A design review of a minibinder for a Novosphingobium nucleotidyltransferase family protein

Target sequence, possibly one domain of the protein: MTTRLALEATLAAIQPALAAAQQRWWILGSVAVALHGAELHEIRDVDVLLDPHDCPAVFARLGIAVQSGQGDGQFRSEVFQRWDQASLPVEMFAGFKLCEQGVWHELLPQSRMPVQAGAVTVYIPERDELIAMLQRFGRPKDLLRIAALSPSGQFPSRPGSA

Starting binder: QPFPESVRRAQAELILRILRDPGGASARFMRMIREEFGLTPDDLRAIAQDEELLEAFMRRLRRASSSSF

Here is the predicted structure of the unmutated complex.
Amino acid sequence: MTTRLALEATLAAIQPALAAAQQRWWILGSVAVALHGAELHEIRDVDVLLDPHDCPAVFARLGIAVQSGQGDGQFRSEVFQRWDQASLPVEMFAGFKLCEQGVWHELLPQSRMPVQAGAVTVYIPERDELIAMLQRFGRPKDLLRIAALSPSGQFPSRPGSA
Amino acid sequence: QPFPESVRRAQAELILRILRDPGGASARFMRMIREEFGLTPDDLRAIAQDEELLEAFMRRLRRASSSSF
Repeated sequence: MTTRLALEATLAAIQPALAAAQQRWWILGSVAVALHGAELHEIRDVDVLLDPHDCPAVFARLGIAVQSGQGDGQFRSEVFQRWDQASLPVEMFAGFKLCEQGVWHELLPQSRMPVQAGAVTVYIPERDELIAMLQRFGRPKDLLRIAALSPSGQFPSRPGSA
Repeated sequence: QPFPESVRRAQAELILRILRDPGGASARFMRMIREEFGLTPDDLRAIAQDEELLEAFMRRLRRASSSSF
């Protein structure tokens, strides 16, 4: 199964549970970048940002419990759960926060656009907002993701040509 | 799995442009580059002018980039 087919099968499998959500939800992470048309070869999971109030209903449809979130020095969530029943694992989190200079900030996209992914519609941040979020994250993968999201038509083809 | 050559080169050129933009939102990325890769702005200038150094830098960057969130 190709990476794109595995992704589409996973989104089709999770979408009926996400339909229980009453608040906005988003696909984030590498999949959000890929759904903007950027080419990424190593998609290993699907990341879903939920409203905390939707987690009981969504997880009940999946037959899994609401679970306290995980975190590291940079990212934290109030709720985190992994669902492994599809072609790719799905990681769902809510109450999501970023640490910037020792201060924790809520990570909640202000934009949301629908994208058709195979047989289902999912939601991602608009491209410019996703880029701005990646700039705030500042990890090696975020730099690669910004480059993958950038249009190629306005740049010189080689470093010496500018 | 490697990207096609044209994609790898375009990504490399864009990344170097992002890192060298003094007025952009590049400060966090430059801190990451310094802290995780030990590279200075002068090193990045040398990397931009040498195909083998650029490919090695991009390989290090991709290796540091797990597919998690």

The site centres on the target helix running from Pro140 to Ala148, with Gln135 and Phe155 nearby. Binder helices 1, 2 and 4 gather around it, while the binder's N-terminal loop reaches target Glu39 and Leu40. Residues numbered above 69 always belong to the target, and lower numbers are the binder's unless marked otherwise.

All structures and binding outcomes here are computed, not measured. Each trial edits the baseline, meaning the best design so far.

1. With phenylalanine in place of Leu19 and glutamate in place of Arg62, the binder is predicted to underperform the baseline badly. Leu19 in helix 1 rests on Leu143, whereas the ring finds no lasting partner. In helix 4, position 62 trades packing on Leu144 for a salt bridge to Lys141. The binder shifts and Ile15 leaves Leu143 and Ala147, suggesting that the charge pair cannot repay the lost nonpolar contact.

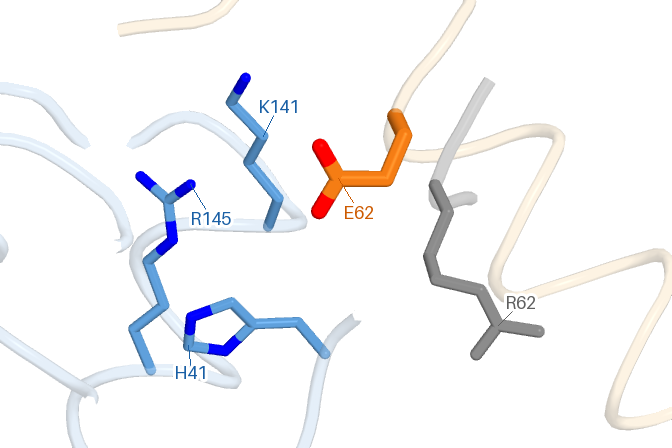
Glutamate (orange) in place of Arg62 (gray), with target His41, Lys141 and Arg145 (blue) and the old binder overlaid on the new pose. These views use one predicted model apiece and draw its polar contacts as dashes; a bond that most other predictions lack is treated as absent in the text.

2. With valine in place of Arg17, methionine in place of Ile18 and serine in place of Phe69, the modelled binder holds the target far less tightly. Arg17 and Ile18 in helix 1 cover Phe155 and Leu143, and terminal Phe69 nestles among Phe75, Phe96 and Phe137. The variant cannot be placed reliably, so which change matters is unclear.

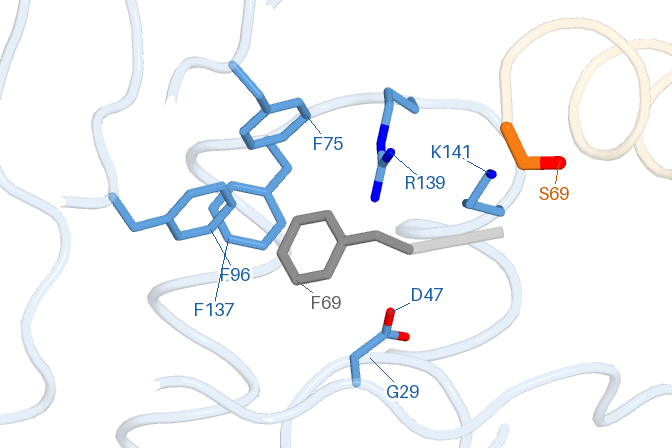
Serine in place of Phe69, overlaid on the earlier pose near target Phe75, Phe96 and Phe137.

3. With glutamine in place of Ile15, phenylalanine in place of Ala25 and leucine in place of Arg62, the binder is expected to bind much less avidly. Ile15 in helix 1 packs against Leu143, Leu144 and Ala147, a nonpolar patch that polar glutamine fails to hold. In the shifted pose, loop residue 25 moves from Gln135 to Leu143, and position 62 from Leu144 to target His41.

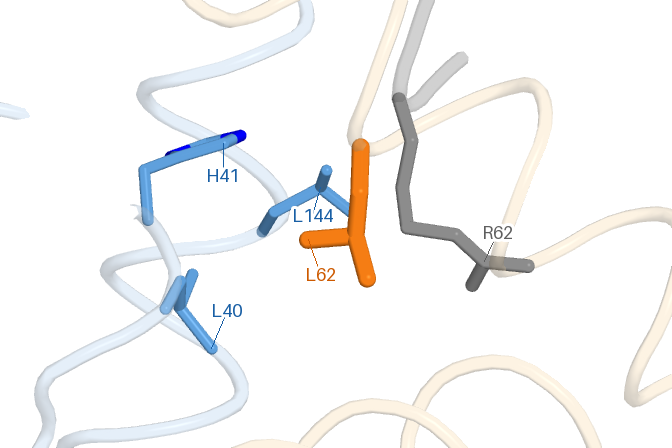
Leucine in place of Arg62, with target Leu40, His41 and Leu144.

4. Versus the baseline, a design with arginine in place of Gln11, arginine in place of Gly24 and alanine in place of Ser65 is predicted to bind better. Gln11 in helix 1 only grazes Ala147 and Ala148, while the longer arginine packs against both and hydrogen-bonds to the backbone of target Glu39. Ala65 in helix 4 gives up a hydrogen bond to the Lys141 backbone but adds packing on Pro140. Loop residue Arg24 has no consistent contact. The credit cannot be divided, and all three edits carry forward.

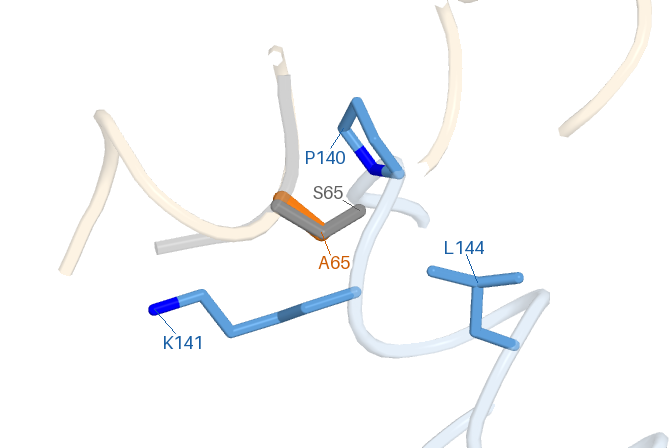
Alanine in place of Ser65, with target Pro140, Lys141 and Leu144.

5. With methionine in place of Ile18, phenylalanine in place of Leu19 and aspartate in place of Ser66, the computed complex seems far more loosely bound. Ile18 and Leu19 share Leu143, while Ser66 in helix 4 merely brushes target Arg44. No dependable structure emerges, but a poorer fit around Leu143 is plausible.

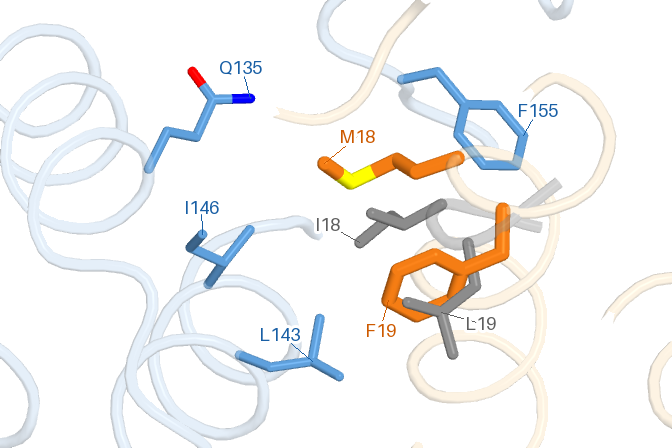
Methionine and phenylalanine in place of Ile18 and Leu19, with target Leu143, Ile146 and Phe155.

6. In this binder, aspartate in place of Arg17 with phenylalanine in place of Leu61 sharply reduces predicted binding. Arg17 donates a hydrogen bond to the Gly153 backbone, which aspartate cannot do. Leu61 in helix 4 fits among Pro140, Leu143 and Leu144, where a ring may be too bulky. The new contacts are uncertain.

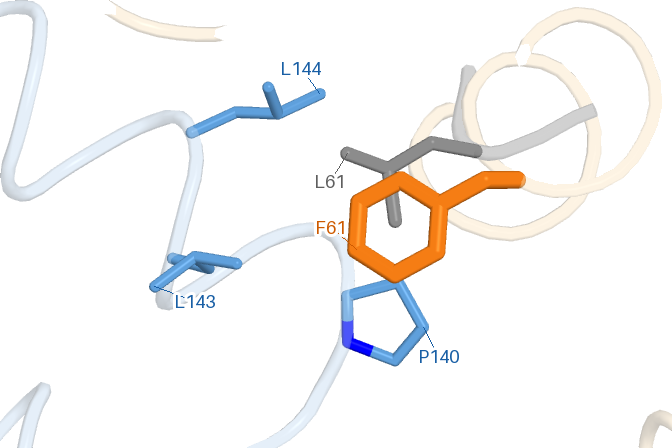
Phenylalanine in place of Leu61, with target Pro140, Leu143 and Leu144.

7. With threonine in place of Met58, glutamine in place of Ala64 and asparagine in place of Ser68, the binder is predicted to fall far short of the baseline. In helix 4, Met58 skims Leu144 and Ala64 sits against Pro140, while the tail's Ser68 backbone hydrogen-bonds to Lys141. Glutamine might crowd Pro140, though there is no trustworthy pose to check.

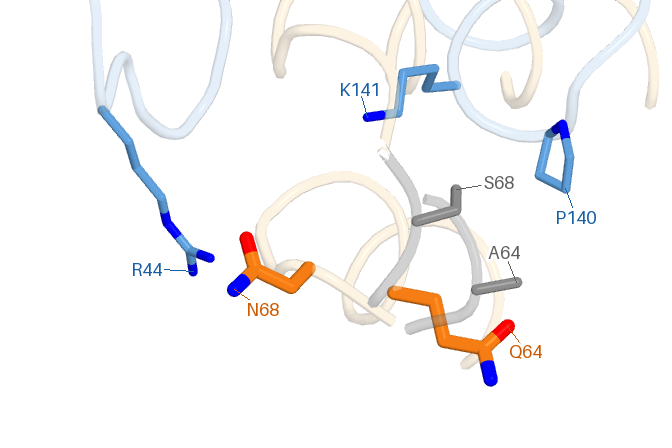
Glutamine and asparagine in place of Ala64 and Ser68, overlaid on the earlier pose near target Pro140 and Lys141.

8. With isoleucine in place of Phe3, leucine in place of Ile18 and glycine in place of Met32, the modelled binder grips much less tightly. Loop residue 3 keeps target His41 but loses target Glu39 and Leu40. Leu18 loses Phe155 and scarcely reaches Leu143. Glycine removes the side chain that covers Pro140 and may also loosen helix 2. The pose shifts, taking Arg11 and Leu14 off Ala147.

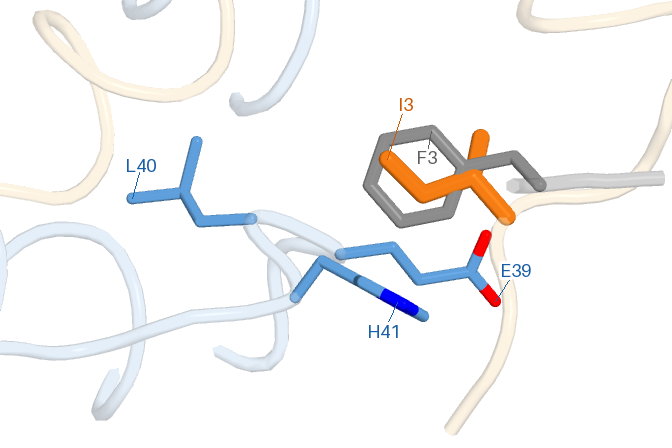
Isoleucine in place of Phe3, with target Glu39, Leu40 and His41.

9. With glutamine in place of Phe3, tyrosine in place of Phe37 and proline in place of Phe69, the binder is expected to bind far less avidly. Phe3 lies along target Glu39 to His41, Phe37 in helix 2 grazes Pro140, and the Phe69 backbone hydrogen-bonds to Lys141. Proline could disturb that backbone, but the variant's placement is unresolved.

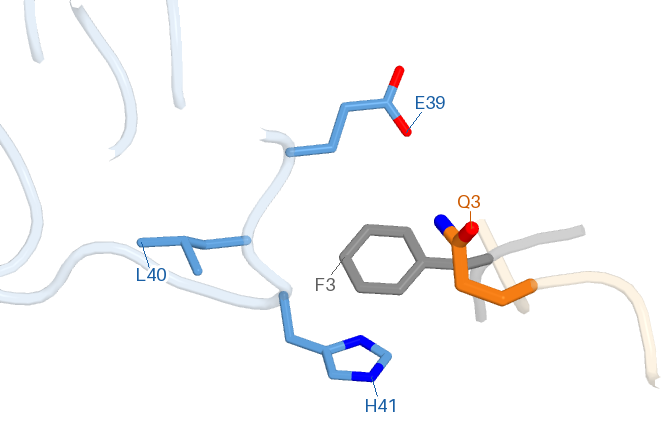
Glutamine in place of Phe3, overlaid on the earlier pose near target Glu39, Leu40 and His41.

10. Versus the baseline, a design with serine in place of Ile15 and threonine in place of Ile18 is predicted to bind far worse. Together the isoleucines cover Leu143, Ala147 and Phe155. Smaller hydroxyl side chains probably cannot bury this greasy surface, and no convincing binding mode appears.

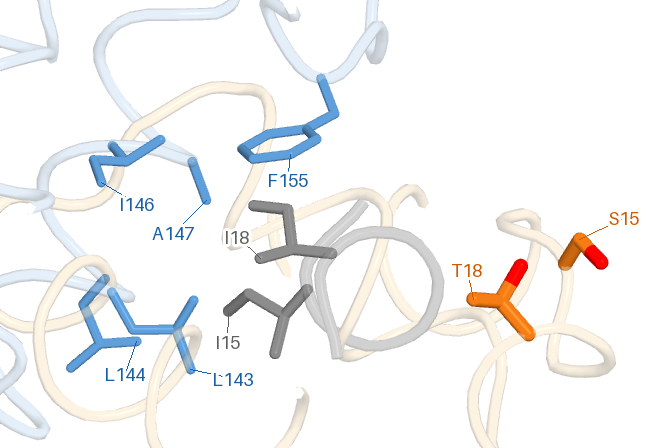
Serine and threonine in place of Ile15 and Ile18, overlaid on the earlier pose near target Leu143, Ala147 and Phe155.

11. With asparagine in place of Gln1, tryptophan in place of Pro2 and glutamine in place of Ile15, the computed complex seems much more loosely bound. The first two loop residues originally just brush target His41. Asn1 stays peripheral, while Trp2 meets target Leu40, Leu144, Arg145 and Ala148 in a different pose. Gln15 again holds nothing, so the tryptophan's new contacts apparently do not replace the old fit.

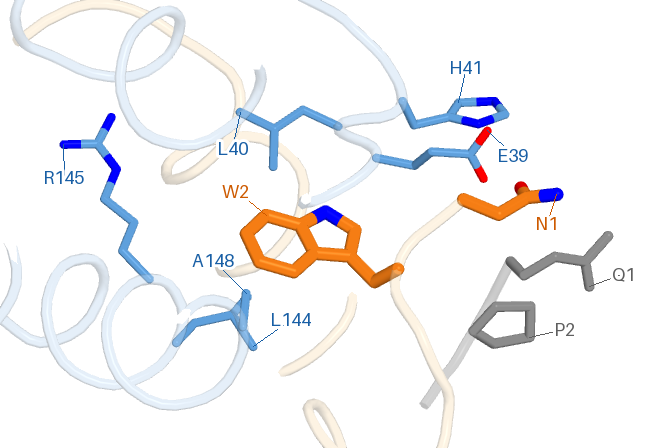
Asparagine and tryptophan in place of Gln1 and Pro2, near target Leu40, Leu144 and Arg145, with the old binder overlaid on the new pose.

12. In this binder, lysine in place of Leu14, tyrosine in place of Leu61 and proline in place of Ala64 greatly reduce predicted binding. Leu14 in helix 1 covers Ala147, Gly153 and Phe155, and the other two meet Pro140. A charge on a nonpolar patch, a bulky ring and a helix breaker are all plausible causes, with no reliable structure to separate them.

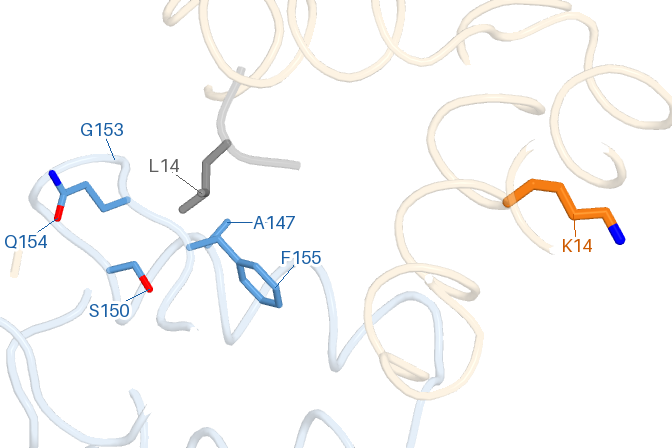
Lysine in place of Leu14, overlaid on the earlier pose near target Ala147, Gly153 and Phe155.

13. With leucine in place of Phe3 and isoleucine in place of Phe29, the binder is predicted to outbind the baseline. Leu3 keeps only target Glu39. Ile29 in helix 2 keeps Gln135 and Gly138 but releases Asp142, Leu143 and Ile146. Ile18 also eases off Leu143, while loop residues Arg24 and Ser26 gain backbone hydrogen bonds to Gln135. The smaller side chain at 29 may let that loop settle closer, though neither edit is tested alone. Both carry forward.

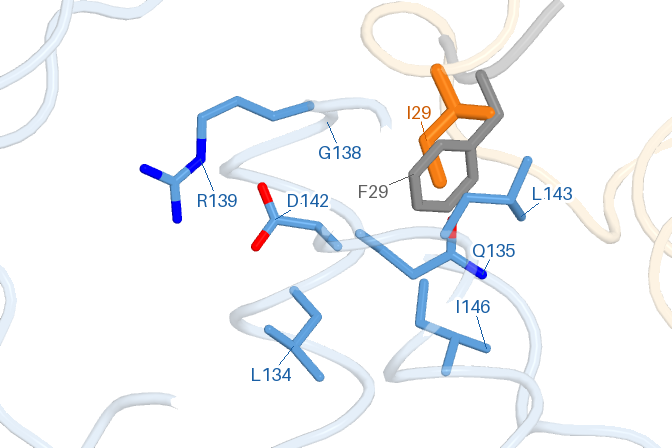
Isoleucine in place of Phe29, with target Gln135, Gly138 and Leu143.

14. With leucine in place of both Ile18 and Ala25, and alanine in place of Arg28, the modelled binder attaches far less tightly. Ile18 and Ala25 make only glancing contact, whereas Arg28 in helix 2 lies against Gln74 and Gly138 and hydrogen-bonds to the Cys99 backbone. Losing that reach is a reasonable suspect, but the new arrangement is undetermined.

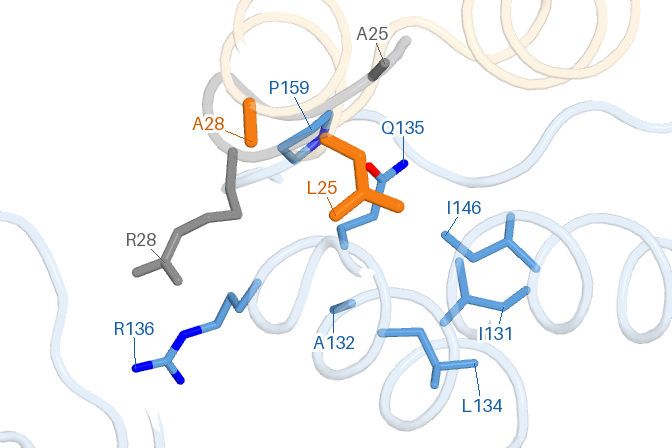
Leucine and alanine in place of Ala25 and Arg28, overlaid on the earlier pose near target Gln135 and Arg136.

15. With tyrosine in place of Leu19 and asparagine in place of Glu36, the binder is expected to bind much less avidly. Tyrosine loses Leu143, as phenylalanine does in trial 1, and the shorter Asn36 in helix 2 hardly reaches Pro140. The binder shifts and Ile15 also leaves Leu143, suggesting that rings fit poorly at 19.

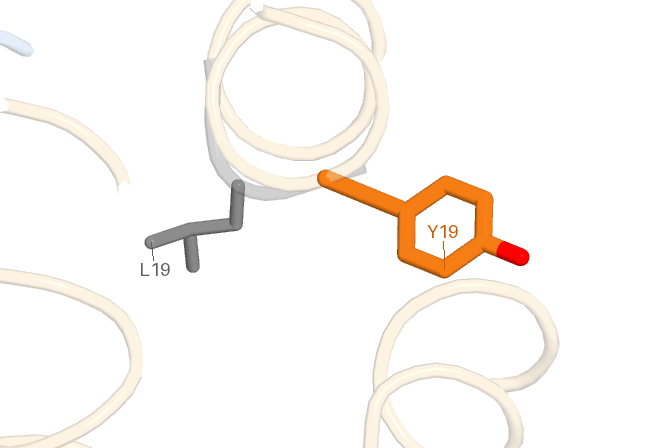
Tyrosine in place of Leu19, with the old binder overlaid on the new pose and no target residue near enough to draw.

16. Versus the baseline, a design with valine in place of Ile15, alanine in place of Pro22 and leucine in place of Phe69 is predicted to bind far worse. Valine may be too short to span Leu143 and Ala147. Pro22 makes no lasting contact but could shape its loop, and Phe69 by now only skims Arg139 and Lys141. Without a credible pose, the cause stays open.

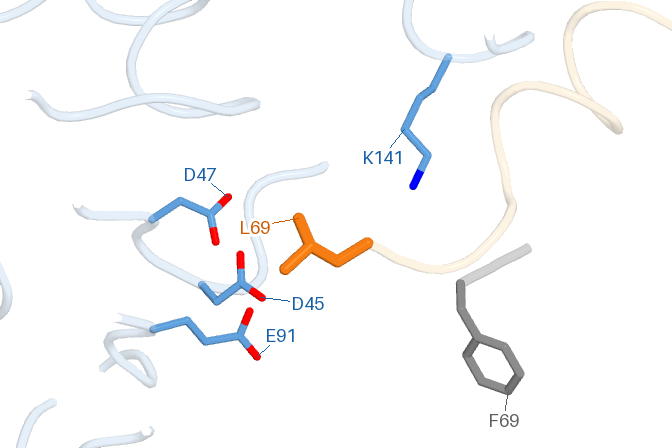
Leucine in place of Phe69, overlaid on the earlier pose near target Asp45, Asp47, Glu91 and Lys141.

The best design overall comes from trial 13 and differs from the start by Leu3, Arg11, Arg24, Ile29 and Ala65. It is predicted to bind better, with a confidently modelled interface.

Final binder: QPLPESVRRARAELILRILRDPGRASARIMRMIREEFGLTPDDLRAIAQDEELLEAFMRRLRRAASSSF

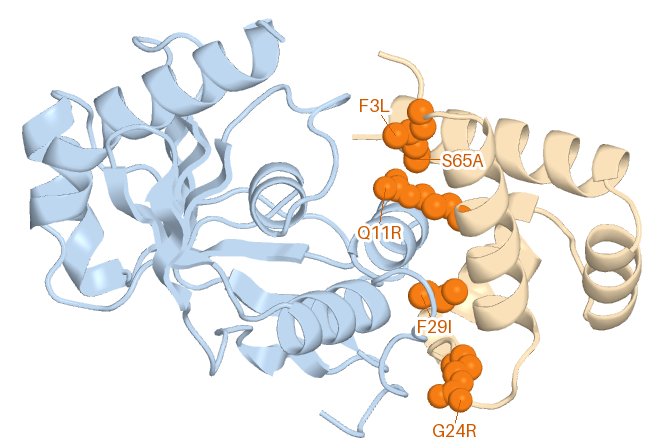
The final complex, with the target pale blue, the binder pale orange and the changed side chains as orange spheres.

The predictions favor an aliphatic face against the target helix: Leu14, Ile15 and Leu19 over Leu143, Ala147 and Phe155, and Leu61 among Pro140, Leu143 and Leu144. Pro140 appears to suit small Ala64 and Ala65 from helix 4 and longer Met32 and Glu36 from helix 2. At the rim, the favored design has Arg11 in a salt bridge with target Glu39, Arg28 reaching Cys99, Arg17 on Phe155, Arg62 on Leu144, and Ile29 beside a loop that hydrogen-bonds to Gln135.

The predictions disfavor polar or shorter side chains at 15, rings at 19 or 61, charge at 14, and replacement of Ile18, Arg28 or Ala64. Every trial combines edits, so each of these preferences remains an inference.